# Fitting a nanobody to a BolA family protein

An arginine projects from a helix of the target, a BolA family transcriptional regulator from Pseudomonadota, with leucines and a glutamine as neighbours. All structures and binding effects described here come from modelling, and none has been measured.

Target sequence: MMEPSEVERLITDGLQVENISVAGDGQHFEARIVSPEFADKSPLQRQRLVNAVLKEHFDSGRLHALAMQTLTPEEAARQDT

Starting nanobody (VHH): QVQLVQSGGGLVQAGGSLRLSCAASVRLFSIDITGWYRQAPGKQRELVADIDRDGLTYYADSGKGRFTISRDNAKNTVYLQMNRLKPEDTAVYYCHALILRPRPGEAWGQGTQVTVSS

Predicted starting complex, target first:
């Protein structure tokens, strides 16, 4: 069973992250991820990038589901208005 | 390095259809995301559609409902079916492949002109 803080740590270890928050119940997680690495990437590309960082944990079944909002710093700034 | 060879472009009247093809030098299974971008004169290159290894697709609004991306793993080829073409679809279309891990990489096709006349 994974804690939200462990999911957060795995993402920040494998991806350049400006801001992140993760919530979840140990199997199903929801994340908001702000990263400059998402620039010029489609929503599908962004999702695959995060999933690639977490591949081992999806493959092992420790991580079952992750719903994600993937934003560039510019997109996150606009959202805050 | 991944090489992408494109075919299928050309001149077509408005309302017509074209199918673009993009053959990869490696198994499509080895590529995380394949897709299509286009660039019209004086504009920035824009995503049209992409597809991942599992078959999940994304379509930009400009072609949604008219364009279909698909792939044939046996032929290592990705297709963009473009229906009900409009003059504003006129652009150079580029095939794109993205590999995210273990080593990031991307490849672009040579580009193919699509011209839609009224």
């Amino acid at each position: 069973m994974m804690e939200p803080s462990e999911v957060e740590r795995l993402i920040t270890d494998g991806l350049q992250v400006e801001n992140i928050s993760v919530a979840g119940d140990g199997q199903h997680f929801e994340a908001r991820i702000v990263s400059p690495e998402f620039a010029d990437k489609s929503p599908l590309q962004r999702q695959r990038l995060v999933n690639a960082v977490l591949k081992e944990h999806f493959d092992s079944g420790r991580l079952h589901a992750l719903a994600m909002q993937t934003l560039t710093p510019e997109e996150a700034a606009r959202q805050d208005t | 390095q991944v090489q992408l060879v494109q075919s299928g472009g050309g001149l077509v009247q408005a309302g017509g259809s074209l199918r673009l093809s993009c053959a990869a030098s490696v198994r499509l299974f080895s590529i995380d995301i394949t897709g299509w971008y286009r660039q019209a004169p004086g504009k920035q290159r824009e995503l049209v559609a992409d597809i991942d290894r599992d078959g999940l697709t994304y379509y930009a609004d400009s072609g949604k409902g008219r364009f279909t991306i698909s792939r044939d793993n046996a032929k290592n080829t990705v297709y963009l079916q473009m229906n009900r073409l409009k003059p504003e679809d006129t652009a150079v279309y580029y095939c794109h492949a993205l590999i995210l891990r273990p080593r990031p990489g991307e490849a672009w096709g040579q580009g193919t002109q699509v011209t839609v006349s009224s």

Residues are numbered sequentially along each chain, without an antibody numbering scheme. The site comprises the target's helical Pro43, Leu44, Gln45, Arg48, Leu49 and Ala52 and the preceding loop of Asp40, Lys41 and Ser42. Every substitution is in the binder, and each variant is built on and compared with the best design so far.

## The binding loops along the helix

Problem: What does Ile51→Met + Arg101→Tyr, in CDR2 and CDR3, do to the starting design?

Solution: The pair is predicted to impair binding and is dropped. Ile51 only grazes the target's Leu44, while Arg101 hydrogen-bonds to the target's Gly14 backbone and rests against Ala52. The variant has no reliable pose, and neither substitution can be blamed individually.

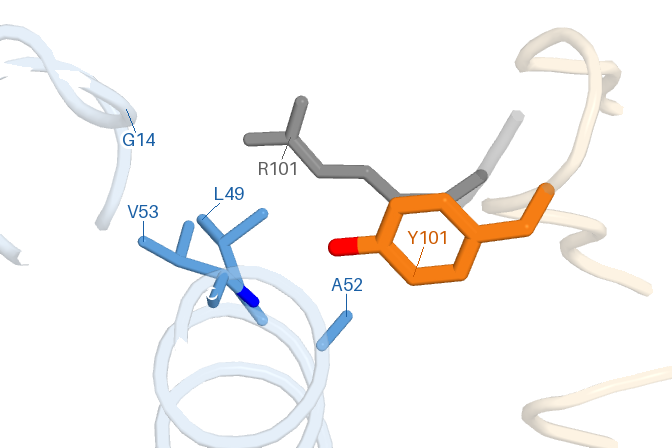
Arg101→Tyr on the earlier pose near target Gly14, Leu49, Ala52 and Val53, with the old side chain gray, the new one orange and target residues blue. The close-ups each come from a single predicted structure, whose polar contacts are dashed; some don't hold up in repeat predictions, and the text doesn't count them.

Problem: How does Asp52→Pro + Leu56→Ile, both in CDR2, fare?

Solution: It is expected to reduce affinity. Both original residues lie against the target's Leu44, and the variant finds no convincing placement. Proline may constrain the loop, though isoleucine's different branching could also matter.

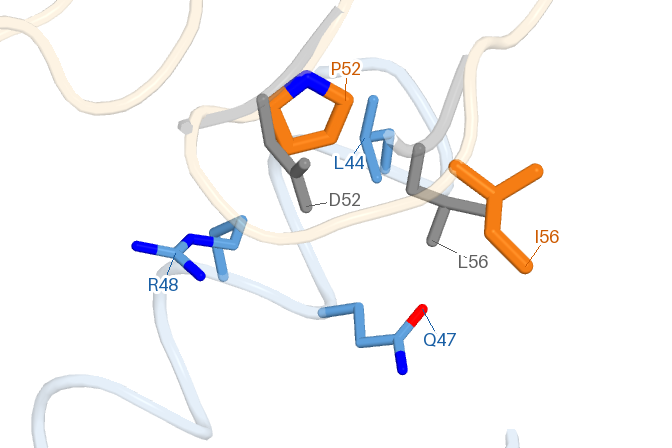
Asp52→Pro + Leu56→Ile on the earlier pose near target Leu44, Gln47 and Arg48.

Problem: What follows from Ile33→Val + Leu56→Ser, in CDR1 and CDR2?

Solution: Computed binding goes up, and both substitutions are kept. Val33 retains isoleucine's contact with the target's Gln45 and Arg48 but gives up Leu44, which Ser56 now only brushes. The binder's Tyr37 and Asp50 lose their hydrogen bonds to Gln45, and its Tyr58 leaves Ser42. These losses do not explain the gain, and this variant cannot divide the credit.

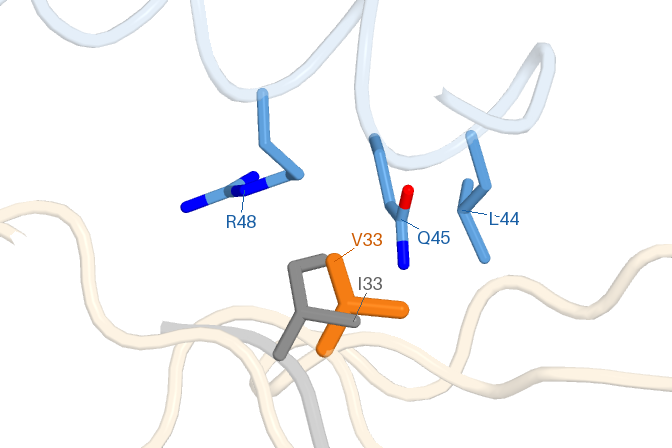
Ile33→Val beside target Leu44, Gln45 and Arg48.

Problem: What is the effect of Gly105→His in CDR3?

Solution: It is predicted to stabilize the complex and is carried forward. Neither residue touches the target consistently. However, the binder's framework Tyr37 gains hydrogen bonds to the target's Gln45 and the Asp40 backbone, and framework Arg45 forms a salt bridge with Asp40. Replacing a flexible glycine may settle CDR3 in a way that lets the framework engage.

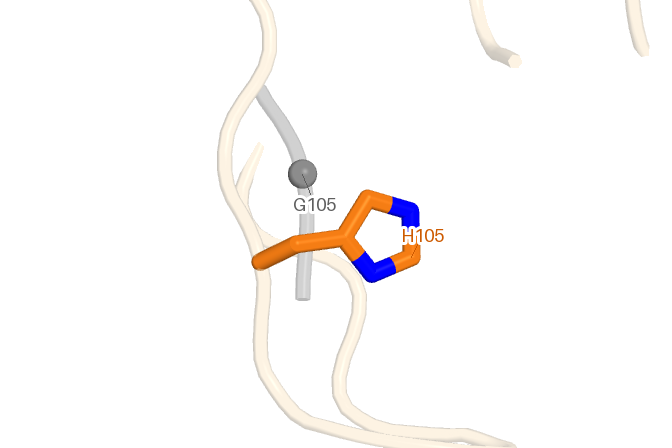
Gly105→His, with no target residue close enough to draw.

## CDR1 and CDR2 around Arg48

Problem: How does the design respond to Asp32→Asn in CDR1?

Solution: Computed binding goes down sharply. At this stage Asp32 makes only marginal contact with the target's Arg48. The variant sits in a different pose, with Asn32 lying against the target's Gln47 and hydrogen-bonding to it and to the Leu66 backbone. Since the two side chains are similar in size, the negative charge may help orient the binder even without close contact.

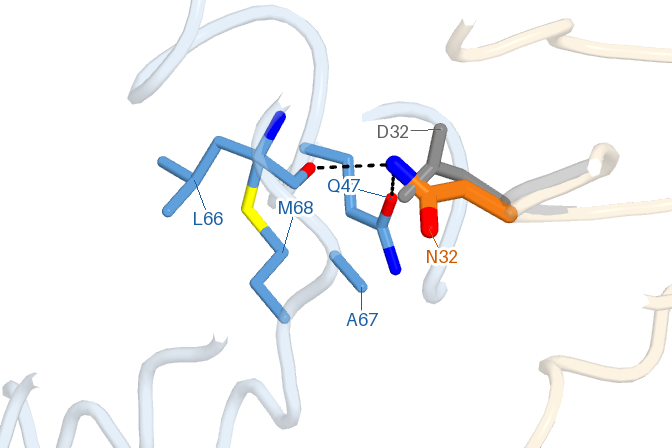
Asp32→Asn near target Gln47, Leu66, Ala67 and Met68, with the old binder laid onto the new pose.

Problem: What happens with Asp52→Tyr in CDR2?

Solution: It is expected to reduce affinity greatly. In the best design so far, Asp52 has come to lie against the target's Arg48 and forms a salt bridge with it. The tyrosine variant has no dependable pose, plausibly because it trades that charge pairing for a bulky ring.

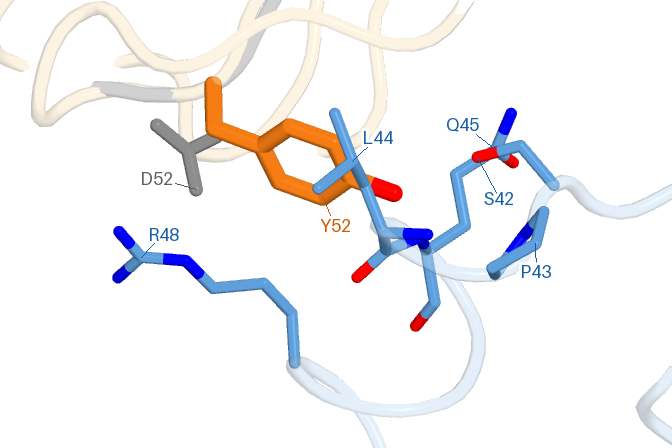
Asp52→Tyr on the earlier pose near target Leu44, Gln45 and Arg48.

Problem: What does Phe29→Ser do in CDR1?

Solution: It is predicted to improve binding and joins the design. Position 29 has no lasting target contact with either side chain, but the binder's Leu100 now also reaches the target's Ala52. The benefit appears indirect, perhaps through a change in how the loops sit.

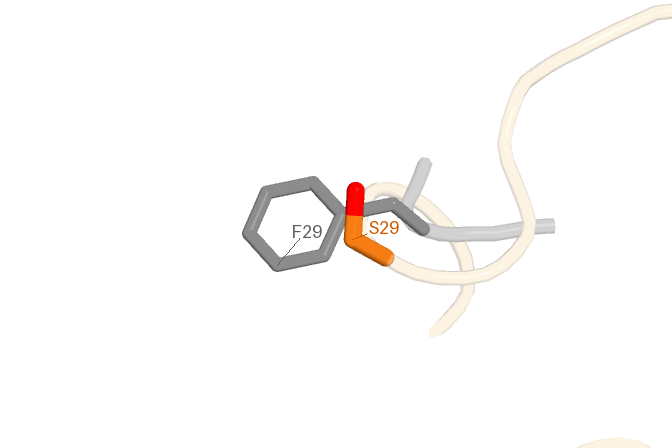
Phe29→Ser, with no target residue within drawing range.

Problem: How does Val33→Ala, also in CDR1, compare?

Solution: It is predicted to destabilize the complex severely. Val33 rests on the target's Gln45 and Arg48, whereas the alanine variant cannot be placed with confidence. A lone methyl group is probably too small to fill this space.

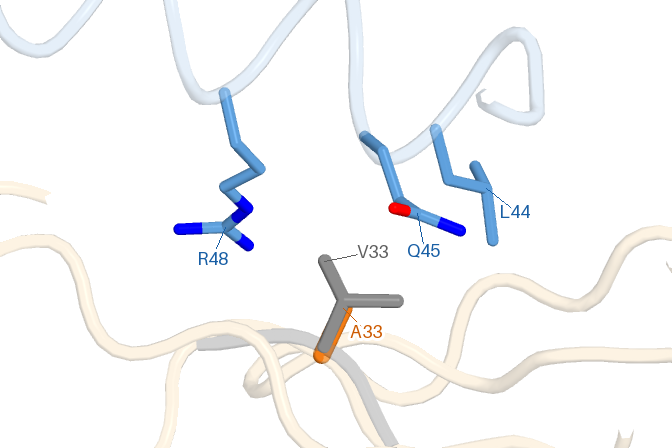
Val33→Ala on the earlier pose near target Leu44, Gln45 and Arg48.

Problem: What comes of Asp52→Ser in CDR2?

Solution: Computed binding goes down. The packing and salt bridge with the target's Arg48 disappear, leaving Ser52 in faint contact with Leu44, and the binder's Pro104 comes off the target's Leu49. Serine costs less than tyrosine, which suggests that a small residue can fit here but cannot replace the acid.

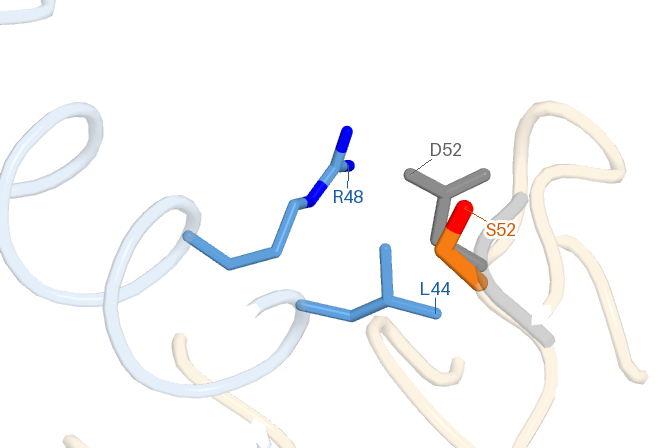
Asp52→Ser beside target Leu44 and Arg48.

## CDR2 and CDR3 from Ser42 to Ala52

Problem: How does Ser56→Asp in CDR2 affect the design?

Solution: Predicted binding is essentially unchanged, so serine stays. Both residues merely skim the target's Leu44. The added charge finds no partner, consistent with a tolerant position at the edge of the interface.

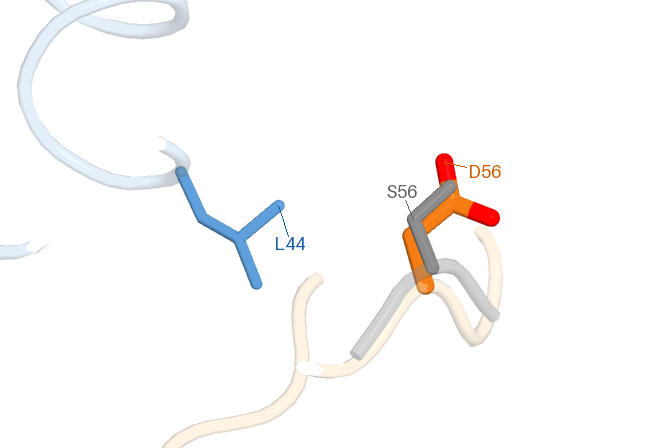
Ser56→Asp beside target Leu44.

Problem: What is the result of Asp50→Ile in CDR2?

Solution: It is predicted to impair binding heavily. In the best design so far, Asp50 hydrogen-bonds to the target's Ser42 and, once again, Gln45. Isoleucine's side chain cannot accept hydrogen bonds, and no credible pose emerges. This polar patch at the start of the helix seems to need a polar partner.

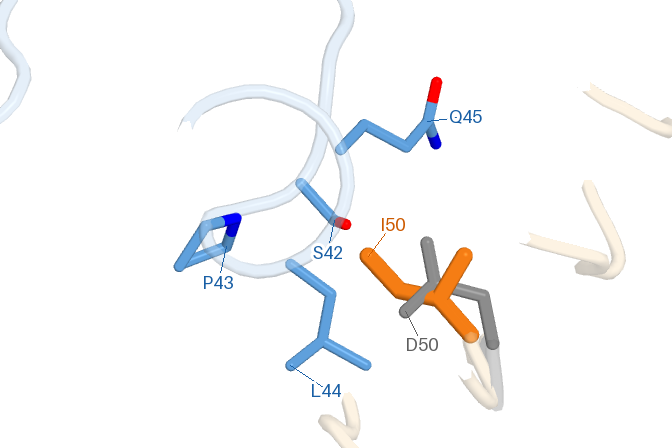
Asp50→Ile on the earlier pose near target Ser42, Pro43, Leu44 and Gln45.

Problem: Where does Leu100→Gln in CDR3 leave the design?

Solution: Expected affinity is about the same, and leucine is retained. Leu100 covers the target's Arg48, Leu49 and Ala52. The variant adopts another pose, in which Gln100 hydrogen-bonds to the target's Gln47 and Asn51 and leans on Leu66. Because the binder moves, the tie does not show that glutamine can do leucine's job in the original position.

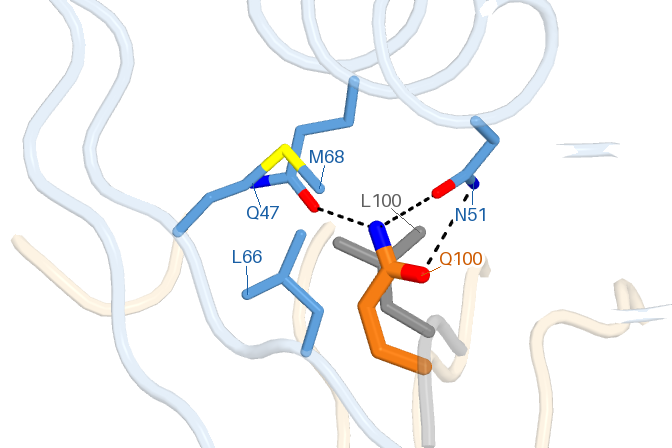
Leu100→Gln near target Gln47, Asn51, Leu66 and Met68, with the old binder laid onto the new pose.

Problem: What does Asp52→Glu do in CDR2?

Solution: Computed binding goes down steeply. Aspartate nestles against the target's Arg48 in a salt bridge, but the glutamate variant yields no trustworthy pose despite having the same charge. Its extra methylene may crowd the site or misplace the carboxylate. Taken with the serine and tyrosine variants, this suggests that both charge and length matter.

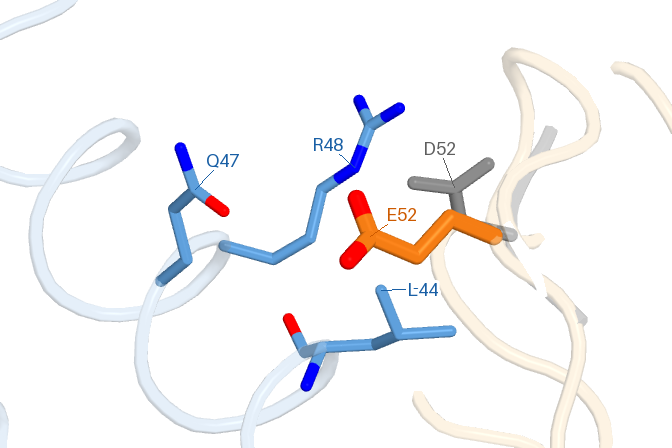
Asp52→Glu on the earlier pose near target Leu44, Gln47 and Arg48.

## The CDR3 tip and the helix face

Problem: How does Arg101→Asp in CDR3 fare?

Solution: It is expected to enhance affinity and is adopted. By now Arg101 has lost its original contacts and only brushes the target's Lys55, while Asp101 makes no persistent contact. Removing a positive charge near that lysine may relieve repulsion, but no new salt bridge accounts for the gain.

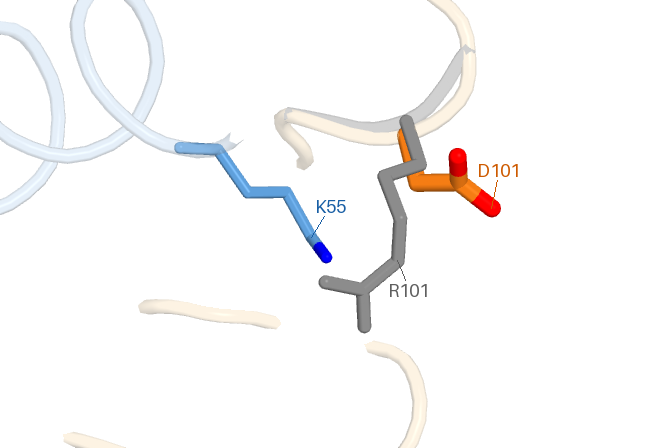
Arg101→Asp near target Lys55.

Problem: What follows from Pro104→Leu in CDR3?

Solution: The complex is predicted to be strongly destabilized. Pro104 sits against the target's Leu49, and with leucine the binder has no well-defined placement. Both residues are nonpolar, so proline's compact ring or its restraint on the backbone is probably what counts.

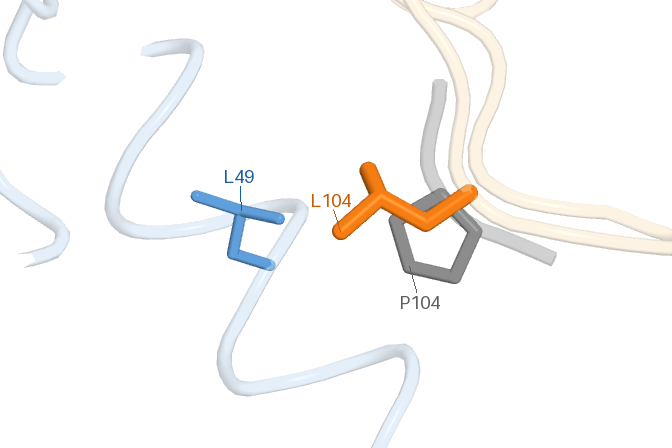
Pro104→Leu on the earlier pose near target Leu49.

Problem: What is the effect of Ser56→Thr in CDR2?

Solution: Computed binding holds roughly level, and serine remains. Threonine, with its extra methyl group, turns a glancing contact with the target's Leu44 into real packing. That brings no clear benefit, again suggesting that little depends on this contact.

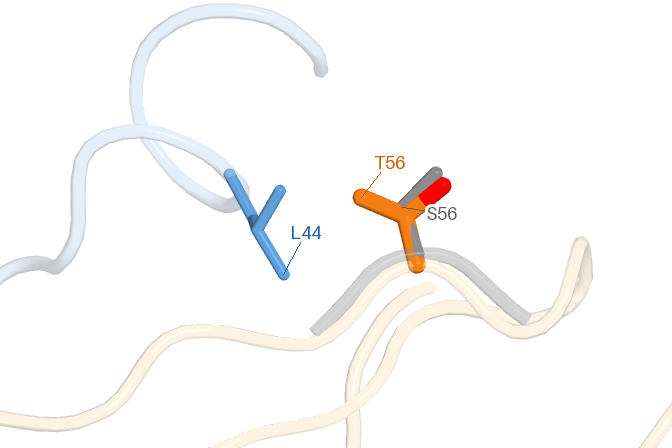
Ser56→Thr beside target Leu44.

Problem: How does Val33→Ile in CDR1 compare?

Solution: It is predicted to impair binding, so valine stays. Val33 now rests on the target's Gln45 alone. Isoleucine also reaches Leu44 and Arg48, but the binder's Leu100 loses contact with the target's Leu49. The larger side chain may hold CDR3 away from the helix. With alanine also disfavored, valine appears to be the best fit of the sizes tried.

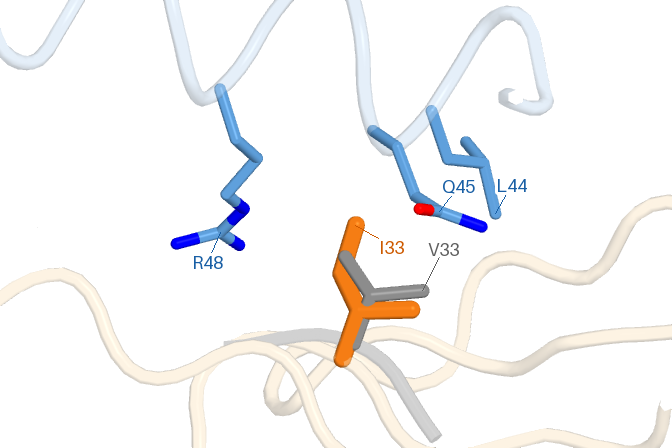
Val33→Ile beside target Leu44, Gln45 and Arg48.

Problem: What happens with Tyr58→Pro in CDR2?

Solution: It is expected to reduce affinity substantially. Tyr58 spreads across the target's Ser42, Pro43 and Leu44, and the proline variant settles into no clear pose. Proline removes that broad aromatic surface and may also distort the binder's backbone.

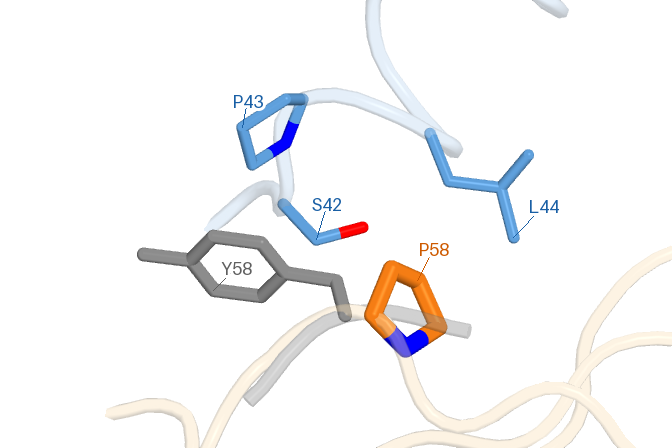
Tyr58→Pro on the earlier pose near target Ser42, Pro43 and Leu44.

## The whole interface

The best design overall carries Phe29→Ser + Ile33→Val + Leu56→Ser + Arg101→Asp + Gly105→His. It is predicted to bind far better than the starting nanobody, although its modelled interface is only moderately certain.

Final sequence: QVQLVQSGGGLVQAGGSLRLSCAASVRLSSIDVTGWYRQAPGKQRELVADIDRDGSTYYADSGKGRFTISRDNAKNTVYLQMNRLKPEDTAVYYCHALILDPRPHEAWGQGTQVTVSS

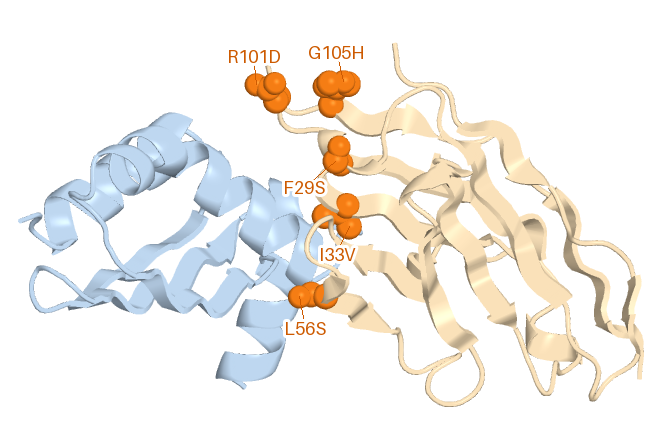
The final complex, with the target pale blue, the binder pale orange and the side chains that differ from the start as orange spheres.

The predictions favor short acidic side chains around the target's Arg48. The binder's Asp32, Asp52 and Asp54 all form salt bridges with it in the final model, and every replacement tried at 32 or 52 lowers computed binding. The binder's Arg53 places a like charge nearby, but is never varied.

The target's Ser42 and Gln45 call for hydrogen-bonding partners, supplied by binder Asp50 and, for Gln45, Tyr37. The target's loop also pairs Asp40 with binder Arg45 and Lys41 with binder Glu106, though no variant tests those residues directly.

Along the helix, the predictions favor closely fitted packing from the binder: an aromatic Tyr58 over the target's Ser42 to Leu44, a compact Val33 on Gln45, and Pro104 on Leu49. Binder Leu100 spans Arg48, Leu49 and Ala52, and Leu47 and Leu98 rest on Ser42 and Gln45, respectively. At the binder's margins, position 56 accepts small polar residues, while Ser29, Asp101 and His105 are favored without steady target contact.

The changes to avoid, on these predictions, are neutralizing Asp32, altering the charge or length of Asp52, making position 50 hydrophobic, shrinking or enlarging Val33, and exchanging Tyr58 for proline or Pro104 for leucine.